# Fitting a minibinder to a CENP-V/GFA domain protein

How does a small helical protein cover a surface where cysteines, leucines and aromatic rings lie among charges of both signs? It has to bury nonpolar groups without leaving polar ones stranded away from water. This site, on a CENP-V/GFA domain-containing protein from leotiomyceta, poses that problem for a 70-residue minibinder.

Target sequence: MPMLVHPLLLRPITPFLIYRPSLVGKSYSNIFTTTANTRTQTSGRKLDGSCQCGAVEFTLQSHTPVPYQLCACSICRKVGGYSGSVNLGGIAESLQILKGKDAIKKYKAIKDRGKPNESMCSSERSFCSNCSTMLWLWDNHFPELVHPFASAIDTDLPVPDEMVCILEDSKPAWVRWPEGKKTVYKQYGDSLEGWHKKKGLFVD

Starting binder: MSEKERKLREELTSNVRKFVEDGDPIMRPFFPLWISYKAKKELGEEISEEELDEFIEETKRIAKEIIEEN

Predicted starting complex, target first:
């Protein structure tokens, strides 16, 4: 038989292929004793995160772990501090809350606050109610993904070779963009997936 | 294109339209990853990478048009 597949020598028999039964990773509860092995063996890279006070600890898998995109919109600056927020991509079904589930609260931002078209966002920011650390962003229109805040991730993250800075139209002049190579958009640039793929940094 | 793929594309596009109106502005660059994830999960190899890239670009154009019209 010409190529019994692919050369088994080029694709190691890895535990994560063996450990991905379709049903094991369904729960975010810590009551399932075997899901940790399955989650650590799913595709992407494992990320560990926590809040500042240590009450909340979590893990998830990410295909897009490089913290390259800084959003300076007013929502991100009010909840994330000086220059805004950086979010990563994550697989929602891989999210495990190891500690502090009861300390996690949700916040939906207010768009156009104080204007006639003021409304509440559909997207949820989860945060530690003890220390206010922003943990992840989620939206029911994209329920299979979750977007942790890079500032909550304890895993050493790759250093991007350039930054992408978005929503400059919403940035006050006293906020400075990071030094170094960057591309600045008045509103938006590449998608999270697109940027990682064109840089060769998407984690399978 | 199979009927399964057509129906899925309509569903994903509908969610993008709703998200552009209702979602948090920081999440706008995140929906293409969701499309890729969902399409691969539902269709597997039935959708090529080229077809998926073209569909993603279509949804990005739709999102941009909605924002510029509002």
């Amino acid at each position: 038989m010409p190529m019994l597949v692919h050369p088994l020598l080029l694709r190691p028999i890895t535990p994560f292929l063996i450990y991905r039964p379709s049903l094991v990773g369904k729960s975010y509860s810590n009551i399932f004793t075997t899901t940790a092995n399955t989650r650590t063996q799913t595709s992407g890279r494992k990320l560990d995160g926590s809040c500042q006070c240590g009450a909340v600890e979590f893990t998830l898998q990410s295909h897009t772990p490089v913290p390259y995109q800084l959003c300076a919109c007013s929502i991100c600056r009010k909840v994330g501090g000086y220059s805004g927020s950086v979010n990563l991509g994550g697989i929602a079904e891989s999210l495990q809350i190891l500690k502090g589930k009861d300390a996690i609260k949700k916040y939906k931002a207010i768009k156009d606050r104080g204007k006639p078209n003021e409304s509440m966002c559909s997207s949820e920011r989860s945060f530690c109610s003890n220390c206010s650390t922003m943990l992840w962003l989620w939206d029911n229109h994209f329920p299979e993904l979750v977007h942790p805040f890079a500032s909550a991730i304890d895993t050493d993250l790759p250093v991007p070779d350039e930054m992408v800075c978005i929503l400059e139209d919403s940035k006050p002049a006293w906020v400075r963009w990071p030094e170094g190579k960057k591309t600045v958009y008045k509103q938006y640039g590449d998608s999270l997936e697109g940027w990682h793929k064109k840089k060769g940094l998407f984690v399978d | 294109m199979s009927e399964k793929e057509r129906k899925l594309r309509e569903e994903l596009t509908s969610n993008v339209r709703k998200f552009v109106e209702d979602g948090d502005p920081i999440m706008r660059p995140f929906f293409p990853l969701w499309i890729s994830y969902k399409a691969k999960k539902e269709l597997g190899e039935e959708i090529s990478e080229e077809e998926l890239d073209e569909f993603i670009e279509e949804t990005k154009r739709i999102a941009k048009e909605i924002i510029e019209e509002n």

All structures and binding effects here are computed, and would need experiments to confirm them. Each mutant is made from, and compared with, the parent sequence, meaning the best design so far. Residues belong to the binder unless introduced as the target's.

## I26P/Y37I

In helix 2, I26 rests against target C71, C76 and S85. Y37 covers target I91, E144 and L145 and hydrogen-bonds to target E93. Does I26P/Y37I weaken the interaction?

Result: Yes, predicted binding is far weaker. The mutant cannot be placed reliably, so its contacts are unknown. Proline may distort the start of the helix, but neither replacement is tested alone.

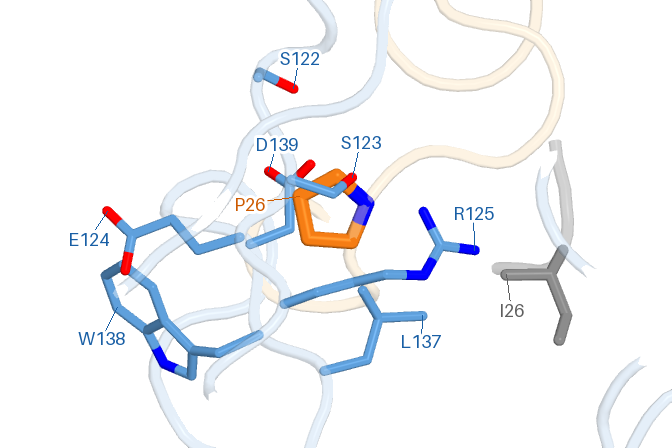
I26P overlaid on the parent pose near target S123, R125 and L137, with the old side chain gray, the new one orange and target residues blue. Each close-up shows one of several predicted models, with close polar atoms joined by dashes; the text counts only contacts that most of the models share.

## G23S/W34Y

G23, in a loop, grazes the target around K111 and S122. W34, in helix 2, lies on target F142 and L145 and hydrogen-bonds to target E144. Does G23S/W34Y bring stronger binding than the parent sequence?

Result: No, modelled binding weakens greatly. S23 still makes little contact and Y34 keeps tryptophan's partners, but N15 and K18 release target H141, and P25 loses its hydrogen bond to target Y188. Either replacement may shift how the binder sits.

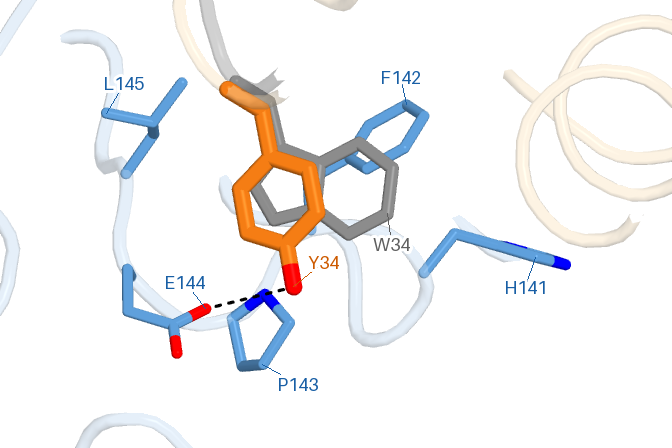
W34Y beside target F142, P143, E144 and L145.

## D24I/I67F

Loop residue D24 touches target C121, forms a salt bridge with target R125 and hydrogen-bonds through its backbone to target S123. I67, in helix 3, scarcely reaches target Q187. Is D24I/I67F expected to strengthen, weaken or preserve binding?

Result: It weakens binding sharply, by this estimate, and no dependable pose emerges. Isoleucine cannot pair with arginine, making D24I the likelier cause.

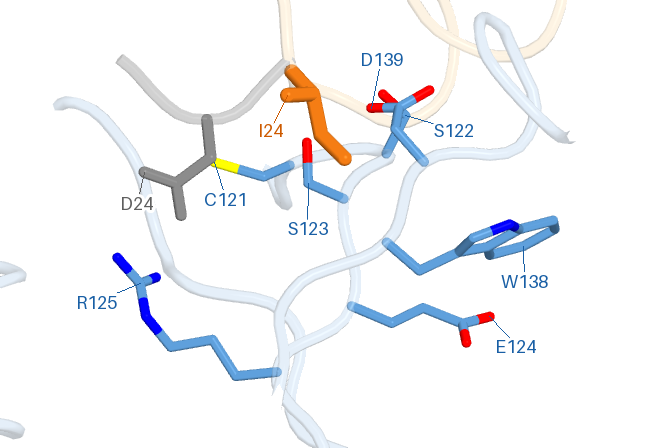
D24I overlaid on the parent pose near target C121, S123 and R125.

## D24S/S36N

D24 pairs with target R125, while S36 in helix 2 hydrogen-bonds to target E193. Does D24S/S36N weaken the interaction?

Result: Yes, the predicted loss is large, and the binder's placement is again uncertain. Serine may be too short to reach the arginine, though S36N could contribute.

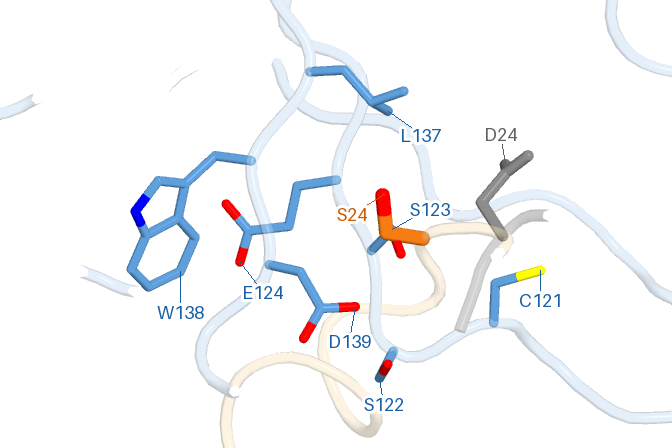
D24S overlaid on the parent pose near target C121, S122 and S123.

## D24Q/M27S

Close to the bridge between D24 and target R125, M27 in helix 2 nestles against target L137, W138 and D139. Does D24Q/M27S bring stronger binding?

Result: No, computed binding roughly matches the parent sequence, which is retained. Q24 hydrogen-bonds to target S123 and R125, and S27 to target S123. These polar links may make up for the lost salt bridge and methionine packing.

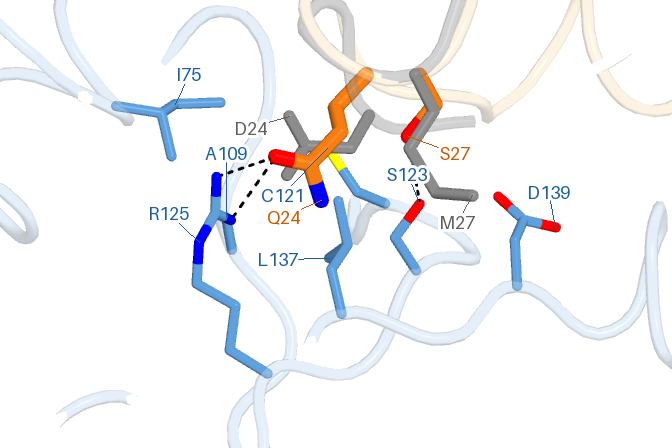
D24Q/M27S among target C121, S123, R125 and L137.

## P29M/L33V

In helix 2, P29 meets target Q69 and Y188 and shares a backbone hydrogen bond with target L192. L33 touches target T64, L145, E193 and F202. Is P29M/L33V likely to strengthen, weaken or preserve binding?

Result: It weakens binding, by this estimate. M29 reaches target I166 but loses target Y188 and the backbone bond, while V33 keeps only target L145 and E193. Both replacements plausibly loosen the helix's fit.

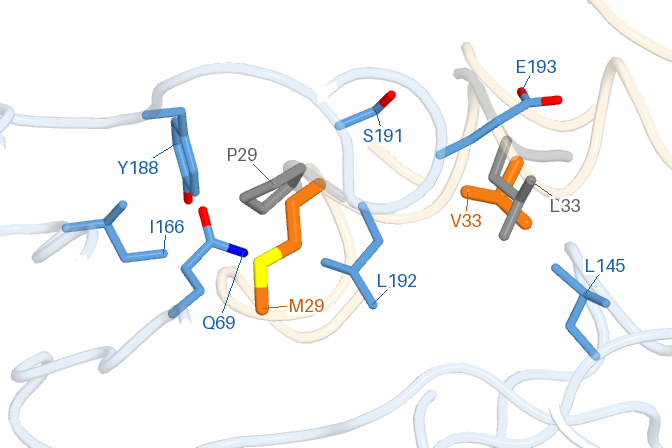
P29M/L33V near target Q69, L145, I166 and L192.

## E21I/Y37F

E21, in helix 1, hydrogen-bonds through its backbone to target K111, and Y37 bonds to target E93. Does E21I/Y37F weaken the interaction?

Result: No, the modelled interaction is essentially unaffected, and the parent sequence stays. I21 keeps the backbone bond. F37 loses the link to target E93 but still covers target I91, E144 and L145, suggesting that the hydroxyl is dispensable.

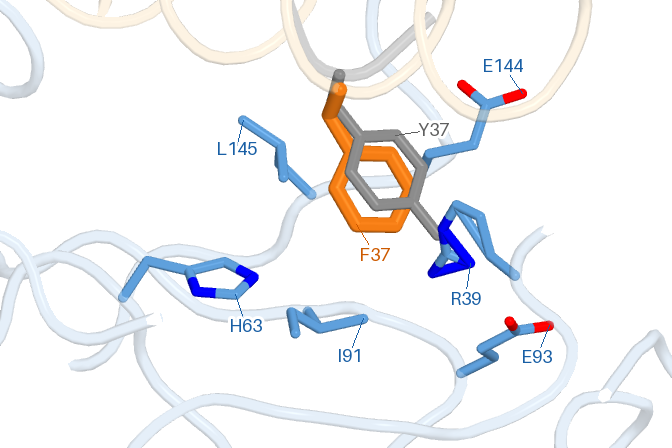
Y37F beside target I91, E93, E144 and L145.

## F19M/S36E

F19, in helix 1, leans on target D139, H141 and F142, and S36 hydrogen-bonds to target E193. Does F19M/S36E bring stronger binding?

Result: Yes, stronger binding is predicted, and this mutant becomes the parent sequence. M19 keeps the same partners, while E36 forms a salt bridge with target K197 despite lying near the acidic target E193. V16, I26 and F30 also gain contacts. The bridge, the adjusted packing or both may account for the gain.

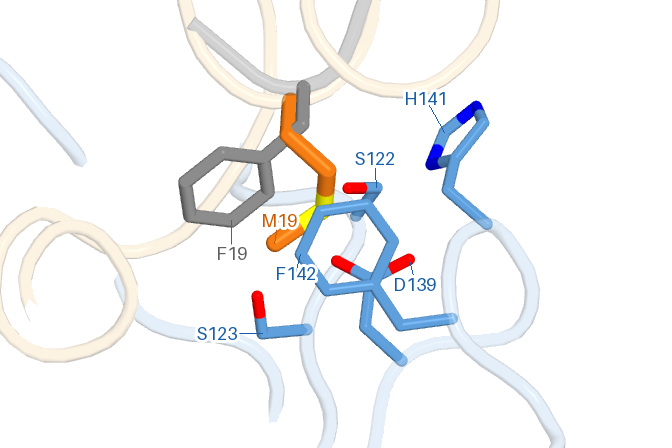
F19M against target D139, H141 and F142.

## E36R/Y37D

E36 now pairs with target K197, and Y37 shields target I91 and L145. Is E36R/Y37D expected to strengthen, weaken or preserve binding?

Result: It weakens binding greatly, by this estimate. R36 bridges to target E193 but approaches the positive target K197, and D37 finds no lasting partner. Uncovering the nonpolar patch is a likely cost, perhaps compounded by the charge reversal.

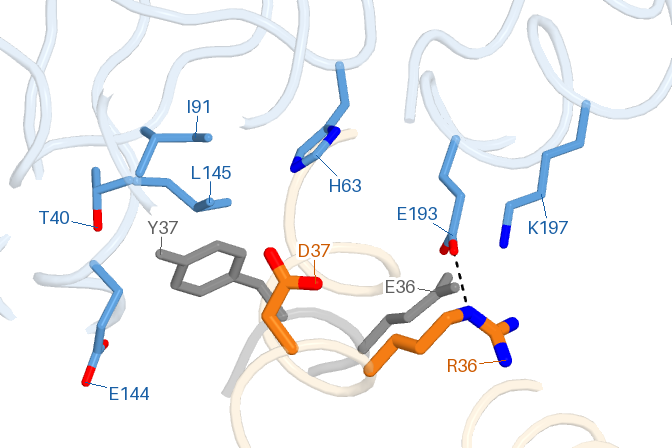
E36R/Y37D near target I91, L145, E193 and K197.

## V16I/K60R

V16, in helix 1, touches target F142. K60, in helix 3, pairs with target E193 near target K197. Does V16I/K60R weaken the interaction?

Result: Yes, the computed interaction weakens. I16 keeps the aromatic contact and R60 the salt bridge, so the contacts do not explain the loss.

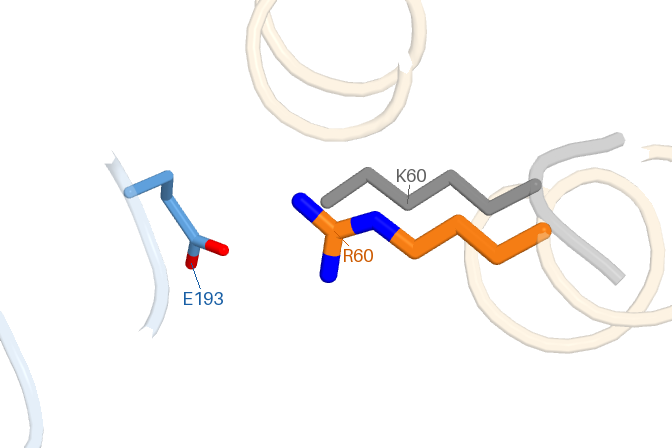
K60R beside target E193.

## M19V/Y37V

M19 contacts target D139, H141 and F142, while Y37 spans target I91, E93, E144 and L145. Does M19V/Y37V bring stronger binding?

Result: Yes, predicted binding strengthens, and both replacements enter the parent sequence. V19 retains target H141 and F142, and V37 retains target I91 and L145. Compact side chains may preserve useful packing while leaving the target's acidic groups freer to meet water.

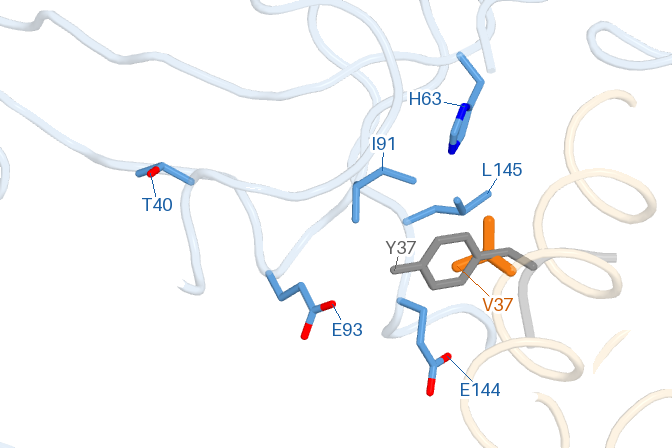
Y37V near target I91, E93, E144 and L145.

## F31Y/K38E

In helix 2, F31 rests on target F142, and K38 forms a salt bridge with target E144. Is F31Y/K38E likely to strengthen, weaken or preserve binding?

Result: Binding is far weaker, by this estimate. Y31 keeps its partner, but E38 sets one negative charge beside another. Repulsion is the likely problem, even though K41 takes over the bridge to target E144.

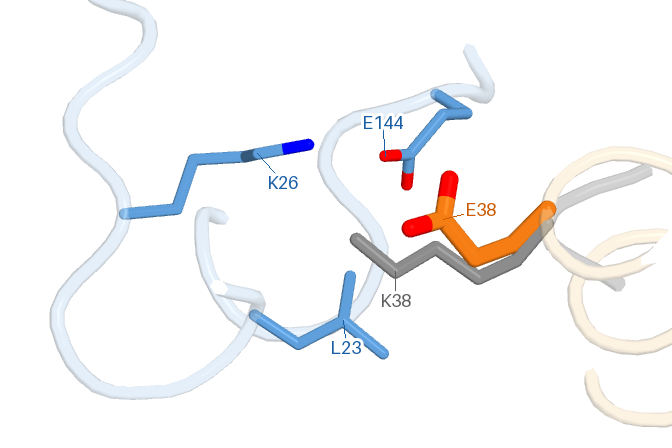
K38E with target L23, K26 and E144.

## M27L/F30H

M27 now touches target L137, D139, F142 and H147. One helical turn along, F30 sits among target N87, L88, G89, H147 and L192. Does M27L/F30H weaken the interaction?

Result: No, predicted binding is about the same, and the parent sequence is kept. L27 holds target L137 and H147. H30 packs less widely than phenylalanine but hydrogen-bonds to target H147, which may compensate.

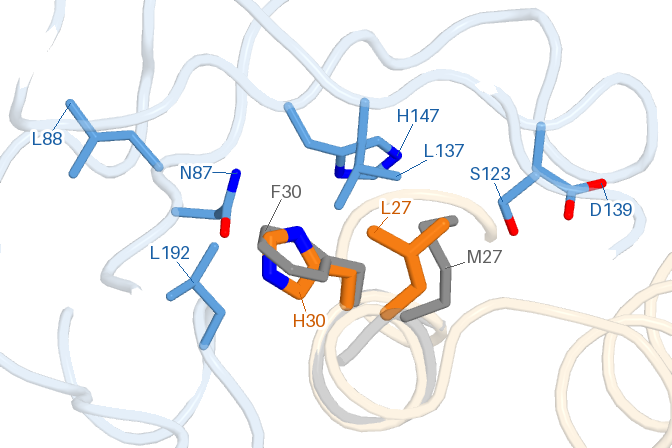
M27L/F30H among target N87, L137, H147 and L192.

## E21P/L33V

The backbone of E21 bonds to target K111, and L33 lies against target L145 and F202. Does E21P/L33V bring stronger binding?

Result: No, modelled binding falls steeply. P21 keeps its bond, but D22 and G23 lose their backbone bonds to target S122 and K111, respectively. V33 trades target F202 for target E193. Proline may disturb the adjoining loop, and valine again appears short of leucine's reach.

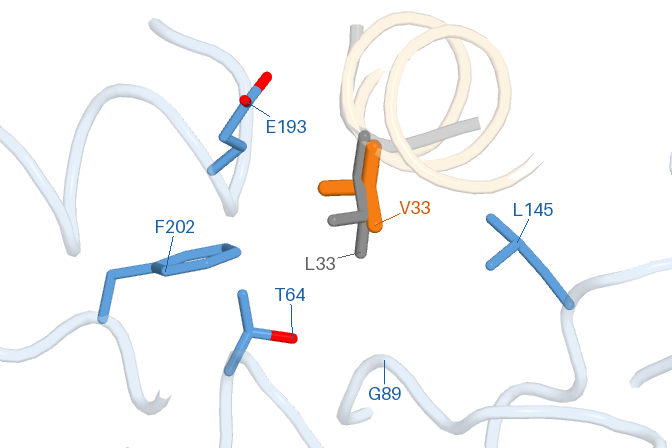
L33V near target L145, E193 and F202.

## N15S/D24Y

N15, in helix 1, hydrogen-bonds to the backbone of target H141, and D24 engages target S123 and R125. Is N15S/D24Y expected to strengthen, weaken or preserve binding?

Result: It weakens binding greatly, by this estimate. S15 only brushes the target, and Y24 lies on target I75 and C121 without aspartate's polar links. The new packing probably cannot repay the bonds lost at both positions.

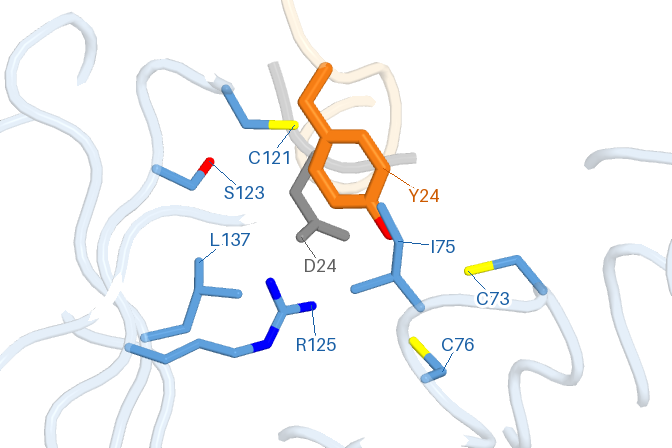
D24Y among target I75, C121, S123 and R125.

## P29D/P32N

P29 fits against target Q69 and Y188 and bonds to the backbone of target L192. P32, also in helix 2, touches target S191. Does P29D/P32N weaken the interaction?

Result: Yes, the computed interaction is much weaker, and the binder adopts a different pose. D29 and N32 hydrogen-bond to the backbone of target L192 and G189, respectively. These bonds seem a poor substitute for the original fit.

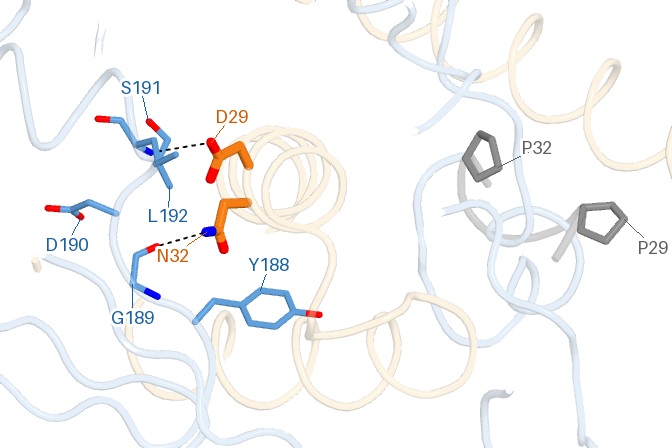
P29D/P32N near target Y188, G189, S191 and L192, with the parent overlaid on the new pose.

## D22E/P32G

D22, at the end of helix 1, holds target S122 through backbone hydrogen bonds, and P32 rests on target S191. Does D22E/P32G bring stronger binding?

Result: Yes, stronger binding is predicted, and both replacements are carried forward. E22 keeps the backbone bonds and also touches and hydrogen-bonds to target H141. G32 makes little contact, but F30, F31 and L33 gain target F142, S191 and T64, respectively. Glutamate's extra reach may help, and removing proline may let helix 2 settle closer.

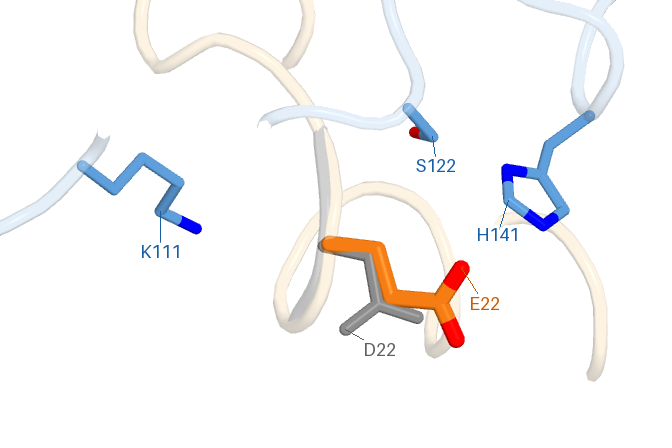
D22E beside target K111, S122 and H141.

## The resulting design

The best design carries F19V/D22E/P32G/S36E/Y37V relative to the start. It is predicted to bind far more strongly, and its interface is modelled with confidence.

Final binder: MSEKERKLREELTSNVRKVVEEGDPIMRPFFGLWIEVKAKKELGEEISEEELDEFIEETKRIAKEIIEEN

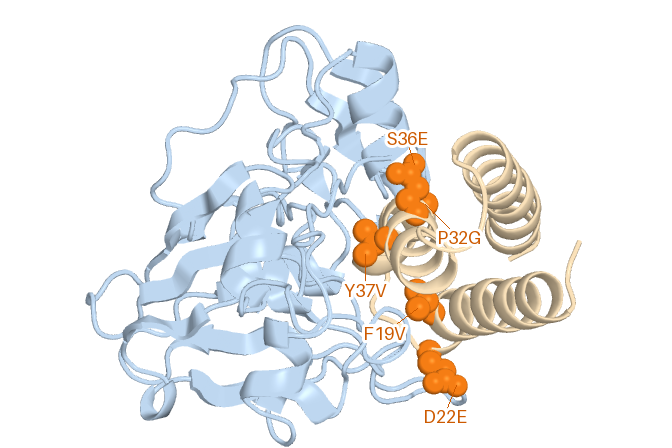
The final complex, with the target pale blue, the binder pale orange and side chains that differ from the start shown as orange spheres.

## What does this target want from a binder?

Because replacements come in pairs, preferences at single positions are inferences. In helix 1, the predictions favor gathering around target H141 and F142, with a hydrogen-bonding asparagine at 15, compact valines at 16 and 19, and glutamate at 22. In the loop, they favor intact backbone bonds and a residue at 24 that can bond to target R125: aspartate, or glutamine when paired with S27.

Helix 2 carries most of the packing. The predictions favor isoleucine at 26, proline at 29, leucine at 33, tryptophan at 34 and a nonpolar group such as valine at 37, with glycine accommodated at 32. Positions 27 and 30 tolerate some polarity where a hydrogen bond results. The favored charges are E36, K38 and K60, opposite target K197, E144 and E193, respectively.

The predictions argue against new prolines at 21 or 26, replacing P29, shortening L33, leaving target R125 without a partner, and placing acidic side chains at 37 or 38.